# Tuning an antibody against a helix of a Zobellviridae coil-containing protein

An exposed helix that mixes acidic, basic, amide and greasy side chains poses an awkward chemical problem. A binder must cover the nonpolar patches while compensating each buried polar group for the water it loses. Such a helix formed the core of the site on this target, a coil-containing protein from unclassified Zobellviridae, or possibly one domain of it.

Target sequence: MSWLDGSEKVIRGESYRQVELKVNQFHLDKEKIGEEWEEDEAGIQCSGGRVLTKRFHIVLRRTKKSS

Starting antibody Fv: VH: QVQLVQSGAEVKKPGSSVKVSCKASGGTFIVYIISWVRQAPGQGLEWMGWIITGRGRTNYAQKFQGRVIITADESSNTAYMELNSLKSEDTAVYYCAKIIGYYYYDDDDDDDPYSIIWGQGTMVTVSS VL: DIVLTQTPLSLPVSLGDQASISCRSSQSLLDSYGGNDLHWYLQKPGQSPKLLIYKVSNRASGVPDRFSGSGSGTDFTLKISRVEAEDLGVYFCSQEDDKMETTFGAGTKLELK

This is the structural model for those sequences.
Amino acid sequence: MSWLDGSEKVIRGESYRQVELKVNQFHLDKEKIGEEWEEDEAGIQCSGGRVLTKRFHIVLRRTKKSS
Amino acid sequence: QVQLVQSGAEVKKPGSSVKVSCKASGGTFIVYIISWVRQAPGQGLEWMGWIITGRGRTNYAQKFQGRVIITADESSNTAYMELNSLKSEDTAVYYCAKIIGYYYYDDDDDDDPYSIIWGQGTMVTVSS
Amino acid sequence: DIVLTQTPLSLPVSLGDQASISCRSSQSLLDSYGGNDLHWYLQKPGQSPKLLIYKVSNRASGVPDRFSGSGSGTDFTLKISRVEAEDLGVYFCSQEDDKMETTFGAGTKLELK
Repeated sequence: MSWLDGSEKVIRGESYRQVELKVNQFHLDKEKIGEEWEEDEAGIQCSGGRVLTKRFHIVLRRTKKSS
Repeated sequence: QVQLVQSGAEVKKPGSSVKVSCKASGGTFIVYIISWVRQAPGQGLEWMGWIITGRGRTNYAQKFQGRVIITADESSNTAYMELNSLKSEDTAVYYCAKIIGYYYYDDDDDDDPYSIIWGQGTMVTVSS
Repeated sequence: DIVLTQTPLSLPVSLGDQASISCRSSQSLLDSYGGNDLHWYLQKPGQSPKLLIYKVSNRASGVPDRFSGSGSGTDFTLKISRVEAEDLGVYFCSQEDDKMETTFGAGTKLELK
């Protein structure tokens, strides 16, 4: 199990491109404070239905807390 | 204003390699996408691959997989495209393009805007 | 695997004419909620491509309102209501899939009769 302390982030966006950019920035920011986060094995997923906003998401879980 | 400035024209022999640079100037975004596209004389545009800066994630077109290497140097705001084992059909103008669409992961985004800025192009001629 | 077919490949016009350029995709760009985006570019002689229309119908910054885009699924159209000399050049459609892989149409040359 790579989930160490239950900290979880869901990153959402309107496109695959939006989520990829957000995830990349998230990792950079967390690395600066000594944290490591792991993307869920499902990767970026698309939600169904036109009534949903933020049609794409990915789940990340922290695997190393800031030191 | 963001501008992309590419390295100068090159003449290469078959079997050699070329490395084209693309320096981004201006702008305040930390993470962005650099895409590489080429255009053979009198022909259309052909996508080669992209890099997401910061962590250096790449994706290459299948046609170029194994011959192209795209990298970025954060300290100089410069991306590079290296094409190996050159052939005469690799003669083309090579463009870098920056997709402007930085999004912060805690913002409540309300749309998905798209903008792209192209470099001036680099002519690479492969001849015996 | 997506192929974009542009018609016509050459479009001779007089200044002031209305022009219409077609881009047809080999597969529907609506078959998922993914990131398949359809864009239009103009490349003037000796210049880099420039974005005109993004995501089918949105004009890029600084693009005059005589340019409009429409379509869905497999059929997309770029229209110019009144052609001006600065509009001459080659027009490309492009699509971007959910891995940001790009395909371009072969281009349509807009030129004077």

Every structure and binding effect described here was computed, and none was measured. H: and L: mark the antibody's heavy and light chains, each numbered sequentially, and residues without a prefix belong to the target. Each variant was made from the running best and compared with it.

## H:I100G

In the starting design, H:I100 in CDR-H3 had no steady contact with the target. Predicted binding after H:I100G was greatly reduced, and the mutation was dropped. The variant had no reliable pose, so contacts could not explain the loss. Glycine may have loosened the loop in this particular background.

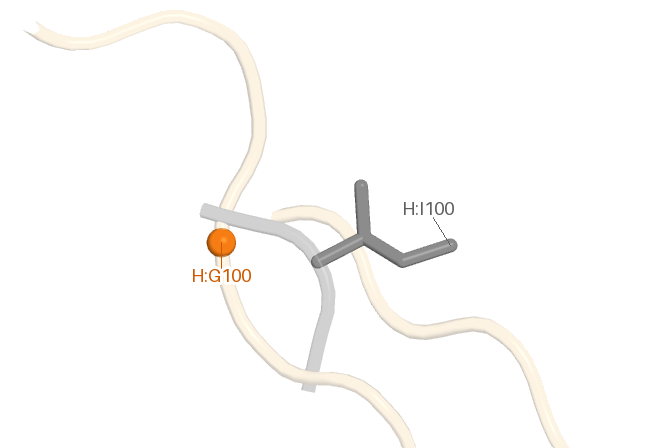
H:I100G, with no target residue near enough to draw; close-ups show the old side chain in gray, the new one in orange and target residues in blue. Throughout, dashed lines are the polar contacts of just the one model drawn; the discussion ignores those that don't recur across predictions.

## H:R55F

H:R55 in CDR-H2 lay against N24, H27 and L28, hydrogen-bonded to H27 and formed a salt bridge with E31. Relative to the running best, H:R55F made a far poorer predicted binder and was discarded. No binding mode could be assigned with confidence. Phenylalanine offers neither charge nor hydrogen-bond donors, which probably mattered beside the target's acids.

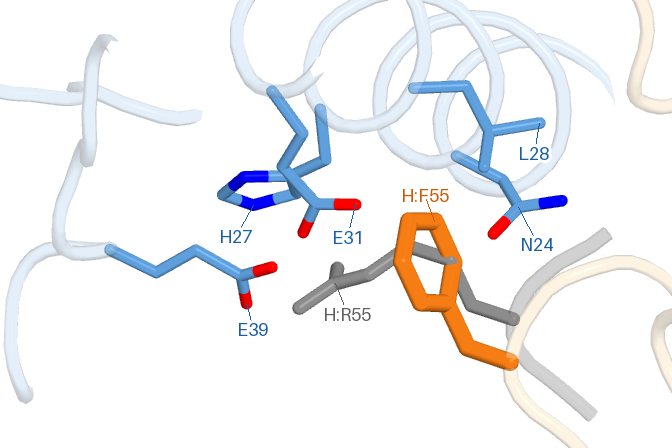
H:R55F laid onto the earlier design's pose, with N24, H27, L28, E31 and E39.

## H:I52S

H:I52 in CDR-H2 rested against N24. The H:I52S variant's predicted affinity increased, and it became the running best. Serine hydrogen-bonded to E20 and N24 and packed against E20. Around it, H:I30 reached L28, H:W50 reached Y16 and H:I33 shifted from R17 to E20, while H:R55 lost its packing on N24 and L28. A compact hydroxyl probably satisfied the polar groups here while letting the loop sit close.

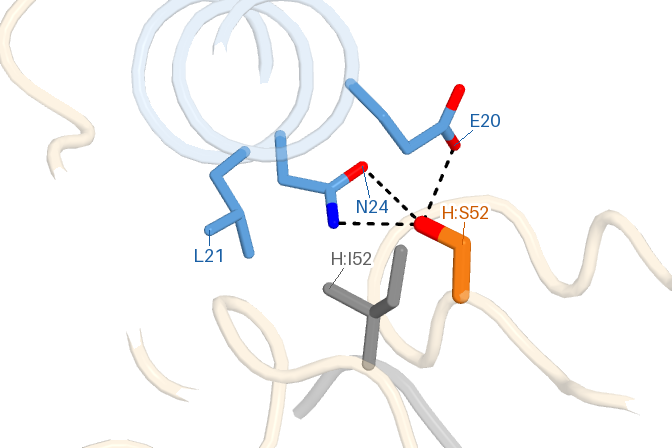
H:I52S with E20, L21 and N24.

## H:T53P

The neighboring H:T53 by now only grazed N24. H:T53P was predicted to bind better and was carried forward alongside H:I52S. Proline made no steady target contact, and H:S52 lost its packing on E20. However, H:V31 gained L28, and H:R55 gained a salt bridge with E20 and packing on V23. Proline restricts the backbone, so it may have held CDR-H2 in a favorable shape.

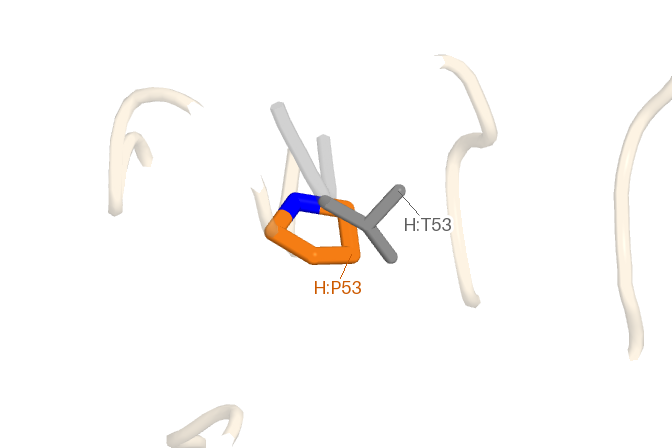
H:T53P, with no target residue close enough to be drawn.

## H:Y32H

H:Y32 in CDR-H1 made a backbone hydrogen bond to N24. Computed binding after H:Y32H was essentially unchanged, so the running best stood. Histidine only brushed L21. H:S52 and H:R57 gained packing on E20, while H:W50 lost it and H:R55 let go of E20 and V23. These exchanges may have balanced out, and the tyrosine ring itself appeared dispensable.

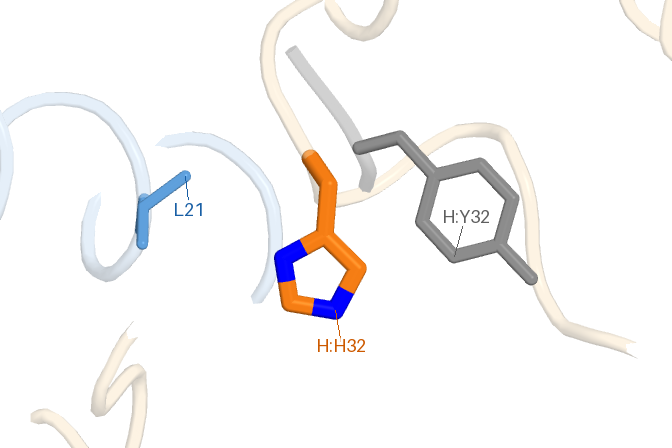
H:Y32H beside L21.

## H:G101W

H:G101 in CDR-H3 had only marginal contact with L21. Compared with the running best, H:G101W gave a much poorer predicted binder and was rejected. Despite its size, tryptophan scarcely touched L21 either. The shifts around E20 resembled those of the neutral H:Y32H, so contacts explained little. The loop may have needed glycine's small size or backbone freedom.

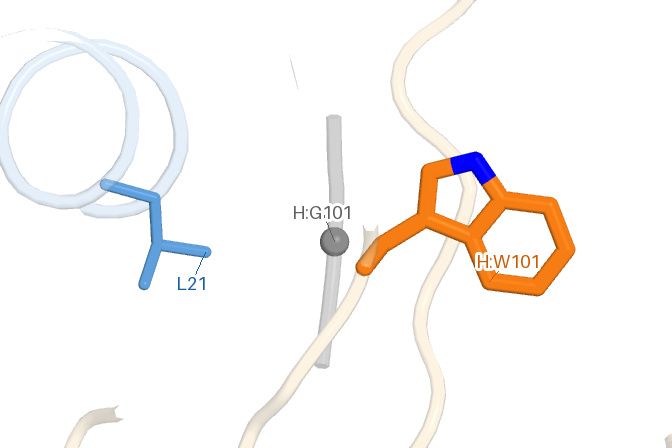
H:G101W beside L21.

## L:D98N

L:D98 in CDR-L3 packed against F56. The L:D98N variant's predicted affinity was maintained, and the mutation was not adopted. Asparagine kept the F56 contact, although H:Y102 lost K22 and H:Y103 lost Q25. Aspartate and asparagine are nearly the same shape, which suggested that this contact did not depend on charge.

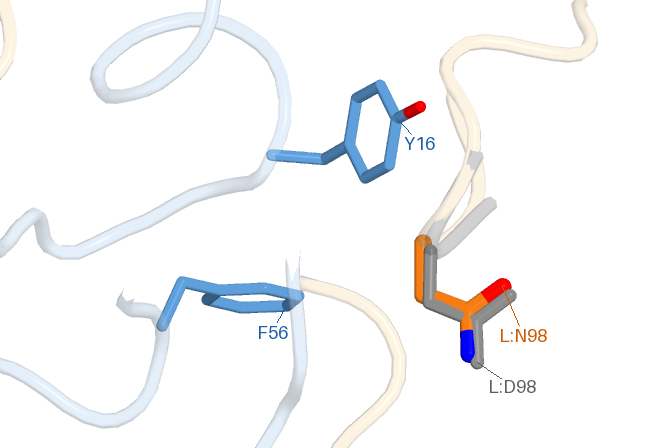
L:D98N with Y16 and F56.

## H:R57P

H:R57 in CDR-H2 hydrogen-bonded to Y16 and formed a salt bridge with E20. H:R57P was predicted to bind far worse and was set aside. Proline made only glancing contact with E20, and H:V31 lost L28. Removing arginine's polar interactions probably accounted for part of the damage, and proline's ring may also have distorted the backbone.

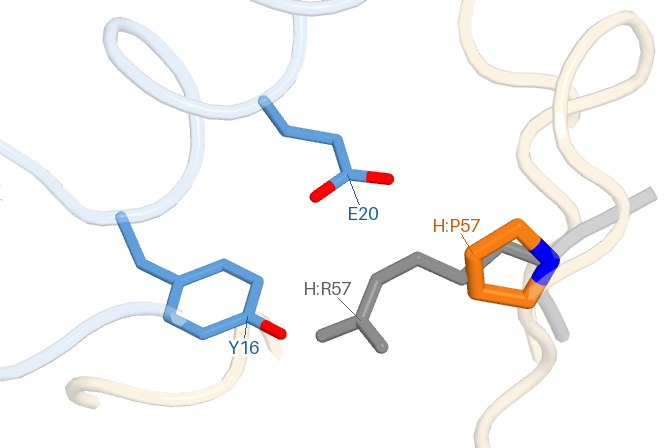
H:R57P with Y16 and E20.

## H:S52N

H:S52 was hydrogen-bonded to E20 and N24. Modelled binding after H:S52N was reduced, and serine stayed. Asparagine preserved those bonds and packed on E20, but H:R55 lost its hydrogen bond to N24 and its packing on N24 and H27. The larger amide may have crowded the arginine, so hydrogen bonding alone seemed insufficient at this position.

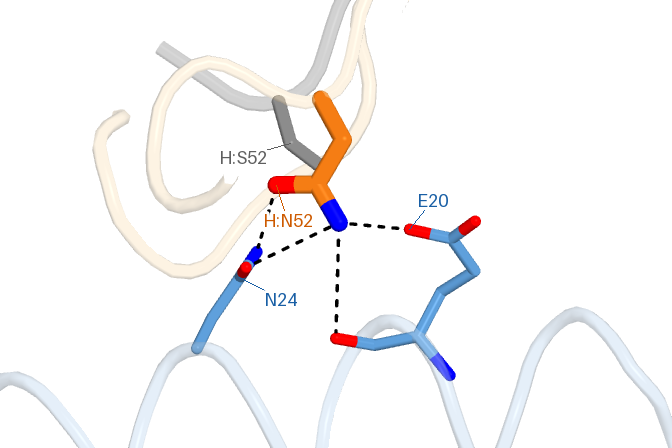
H:S52N with E20 and N24.

## H:R57L

This mutation put leucine in place of H:R57, the polar partner of Y16 and E20. Against the running best, H:R57L made a poorer predicted binder and was not kept. Leucine hardly reached either residue, and H:W50 lost E20 while H:V31 lost L28. The decline was milder than with proline, consistent with both losing arginine's chemistry and proline adding backbone strain.

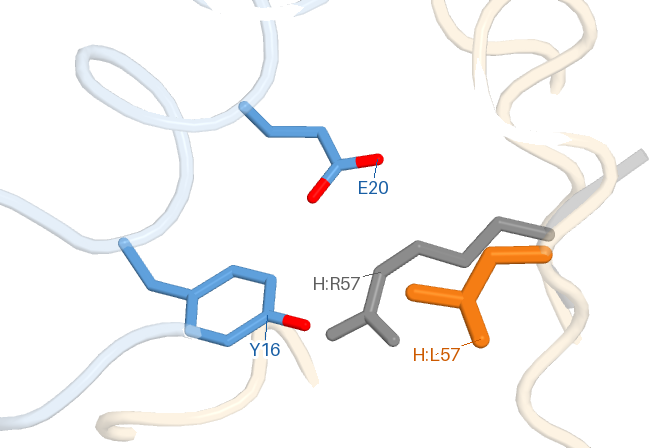
H:R57L with Y16 and E20.

## H:S52I

H:S52I restored the original isoleucine where serine bonded to E20 and N24, this time beside H:P53. The variant's computed affinity decreased, and the running best was retained. Isoleucine packed on E20 and N24 without hydrogen bonding. H:I33 returned to R17 and H:R55 to E31, while H:V31 lost N24, Q25 and L28. The branched side chain apparently pushed the interface back toward its starting arrangement.

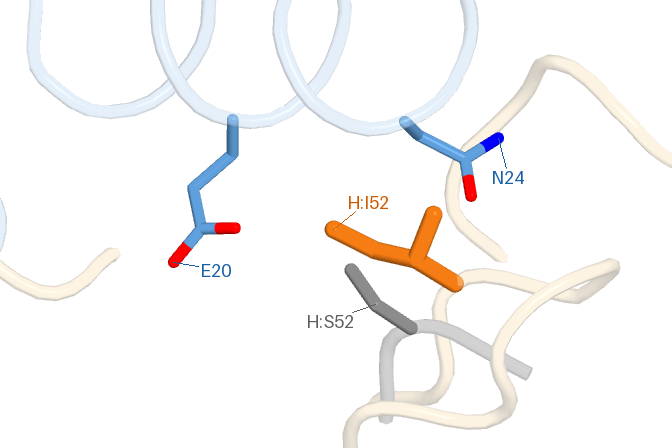
H:S52I with E20 and N24.

## L:M100V

L:M100 in CDR-L3 lay against Y16 and R17. L:M100V was expected to be a worse binder and was dropped. Valine kept R17 but lost Y16, and H:R55 lost its E20 salt bridge, V23 packing and N24 hydrogen bond. Methionine's long, flexible chain probably spanned a gap that valine could not.

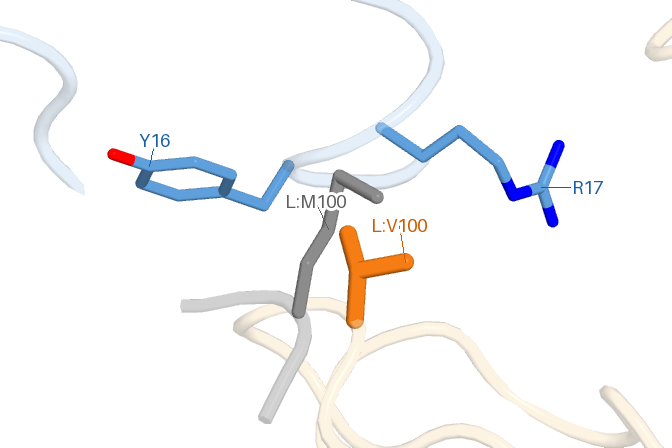
L:M100V with Y16 and R17.

## H:R55L

At this stage H:R55 formed salt bridges with E20 and E39, hydrogen-bonded to N24 and packed along V23, N24 and H27. Predicted binding after H:R55L was sharply reduced, so arginine remained. As with phenylalanine, no trustworthy pose emerged. The losses with both aromatic and aliphatic replacements suggested that nonpolar bulk could not stand in for arginine's charged tip.

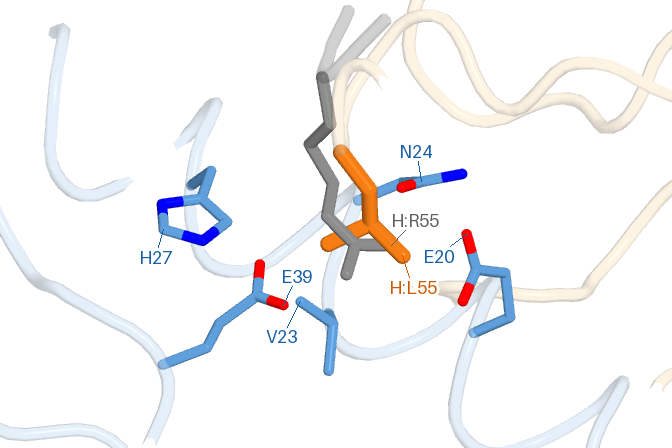
H:R55L laid onto the earlier design's pose, with E20, V23, N24, H27 and E39.

## H:S52G

H:S52G removed the side chain at the position that bonded to E20 and N24. Relative to the running best, it made a poorer predicted binder and was discarded. Glycine barely met E20, and the hydrogen bonds vanished. H:R55 gained a bond to H27 but lost its E20 salt bridge, V23 packing and N24 bond. Smallness alone seemed inadequate without the hydroxyl.

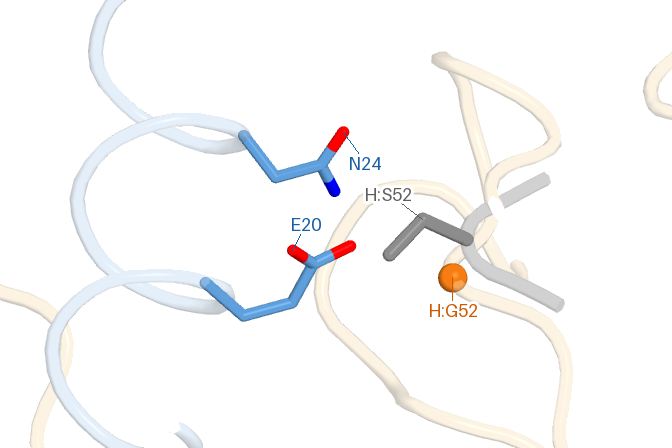
H:S52G with E20 and N24.

## H:S52K

H:S52K placed a long, positive side chain where serine met E20 and N24. The variant's predicted affinity fell steeply, and it was rejected. Lysine packed on both residues and formed a salt bridge with E20, but H:I33 and H:W50 lost E20, and H:V31 lost L28. The charge pairing probably could not repay the cost of fitting lysine into so tight a space.

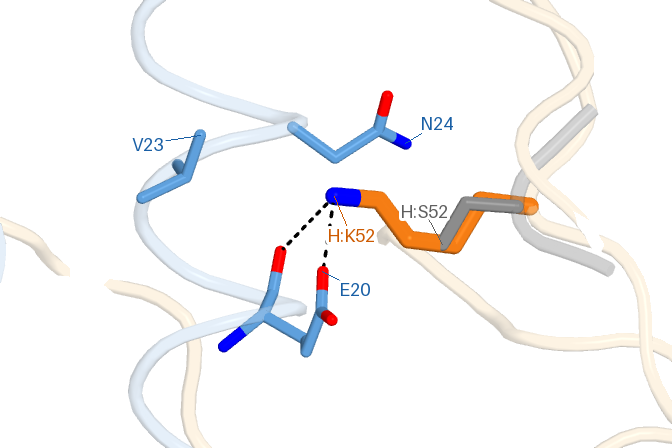
H:S52K with E20, V23 and N24.

## H:I100G with H:S52 and H:P53

With CDR-H2 now altered, H:I100 lightly touched L21. In this background H:I100G was predicted to bind better, and it joined the running best. Glycine only skimmed R17 and L21, and no other contacts changed, leaving the gain unexplained. The same mutation had been very damaging in the starting design. Perhaps the revised CDR-H2 anchored the complex well enough for a roomier, more flexible CDR-H3 to help.

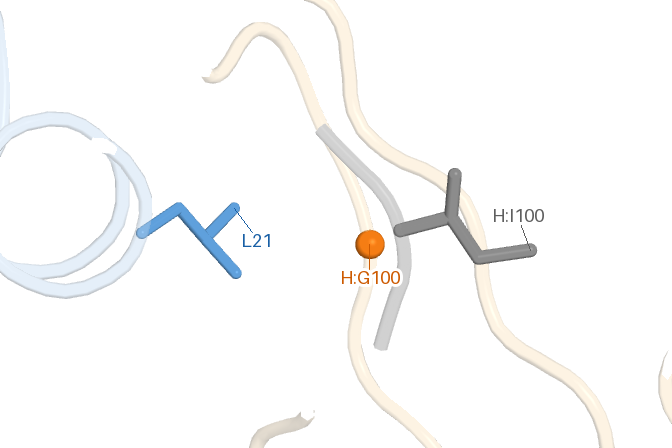
H:I100G beside L21.

## L:D37Q

L:D37 in CDR-L1 formed a salt bridge with R17. Computed binding after L:D37Q was about the same, and aspartate was retained. Glutamine hydrogen-bonded to R17 instead. L:K55 moved from the like-charged R17 to pair with E14, and K54 exchanged a backbone bond with H:D109 for a salt bridge with H:D110. These adjustments may have offset the lost charge pair.

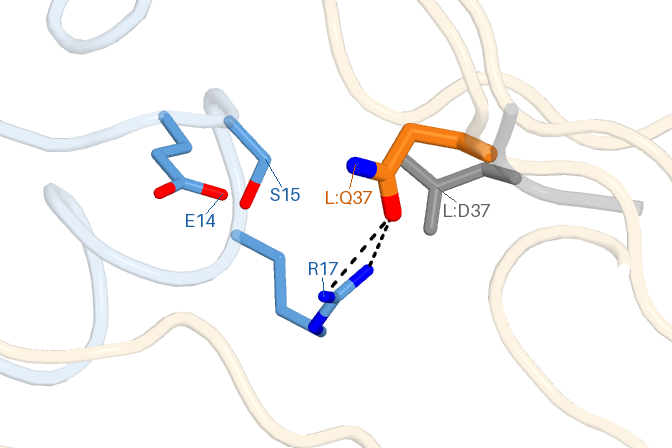
L:D37Q with E14, S15 and R17.

## H:S52I with H:P53 and H:G100

H:S52 still hydrogen-bonded to E20 and N24 when isoleucine was tried in the H:G100 background. Compared with the running best, H:S52I gave a far poorer predicted binder and was not kept. Isoleucine packed only on N24, and H:V31 lost its hold on N24 and L28, despite new H:Y103 contacts with Q18 and K22. The larger penalty this time fitted the idea that H:G100 relied on serine at H:52.

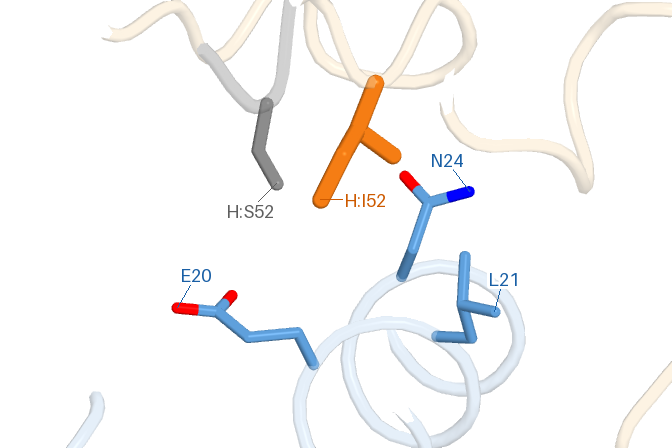
H:S52I with E20, L21 and N24.

## What the predictions favored

The overall best design carried H:I52S + H:T53P + H:I100G. It was predicted to bind far better than the start, with a confidently modelled interface.

Final sequence: VH: QVQLVQSGAEVKKPGSSVKVSCKASGGTFIVYIISWVRQAPGQGLEWMGWISPGRGRTNYAQKFQGRVIITADESSNTAYMELNSLKSEDTAVYYCAKIGGYYYYDDDDDDDPYSIIWGQGTMVTVSS VL: DIVLTQTPLSLPVSLGDQASISCRSSQSLLDSYGGNDLHWYLQKPGQSPKLLIYKVSNRASGVPDRFSGSGSGTDFTLKISRVEAEDLGVYFCSQEDDKMETTFGAGTKLELK

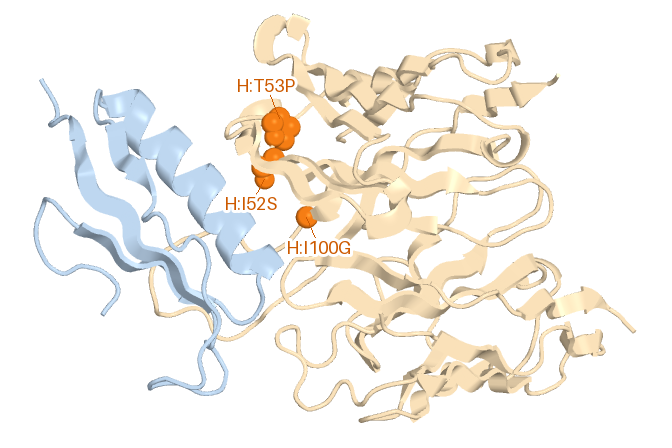
The final complex, with the target in pale blue, the binder in pale orange and side chains that differ from the start as orange spheres.

The predictions favored a small hydrogen-bonding side chain facing E20 and N24, with serine at H:52 outperforming glycine, asparagine, isoleucine and lysine. They also favored arginines at H:55 and H:57, where the final design paired both with E39 and H:R57 with E20. Loop shape appeared to matter too: proline suited H:53, glycine suited H:101, and glycine helped at H:100 only after CDR-H2 had changed.

Nonpolar contacts surrounded this polar core. L:M100 spanned Y16 and R17, H:W50 covered Y16, H:I33 and H:Y103 covered L21, and H:I30 and H:V31 met L28. H:Y105 lay across I11, K22, Q25, F26 and D29, while H:D112, L:D37 and L:E96 answered the charge of R17. Most of these positions were never varied, so their importance rested on the modelled structure alone. H:32, L:37 and L:98 tolerated conservative changes without gaining from them.

The changes to avoid, by these predictions, were nonpolar replacements for the CDR-H2 arginines, bulk at H:52 or H:101, removal of the H:52 hydroxyl, and a short side chain at L:100.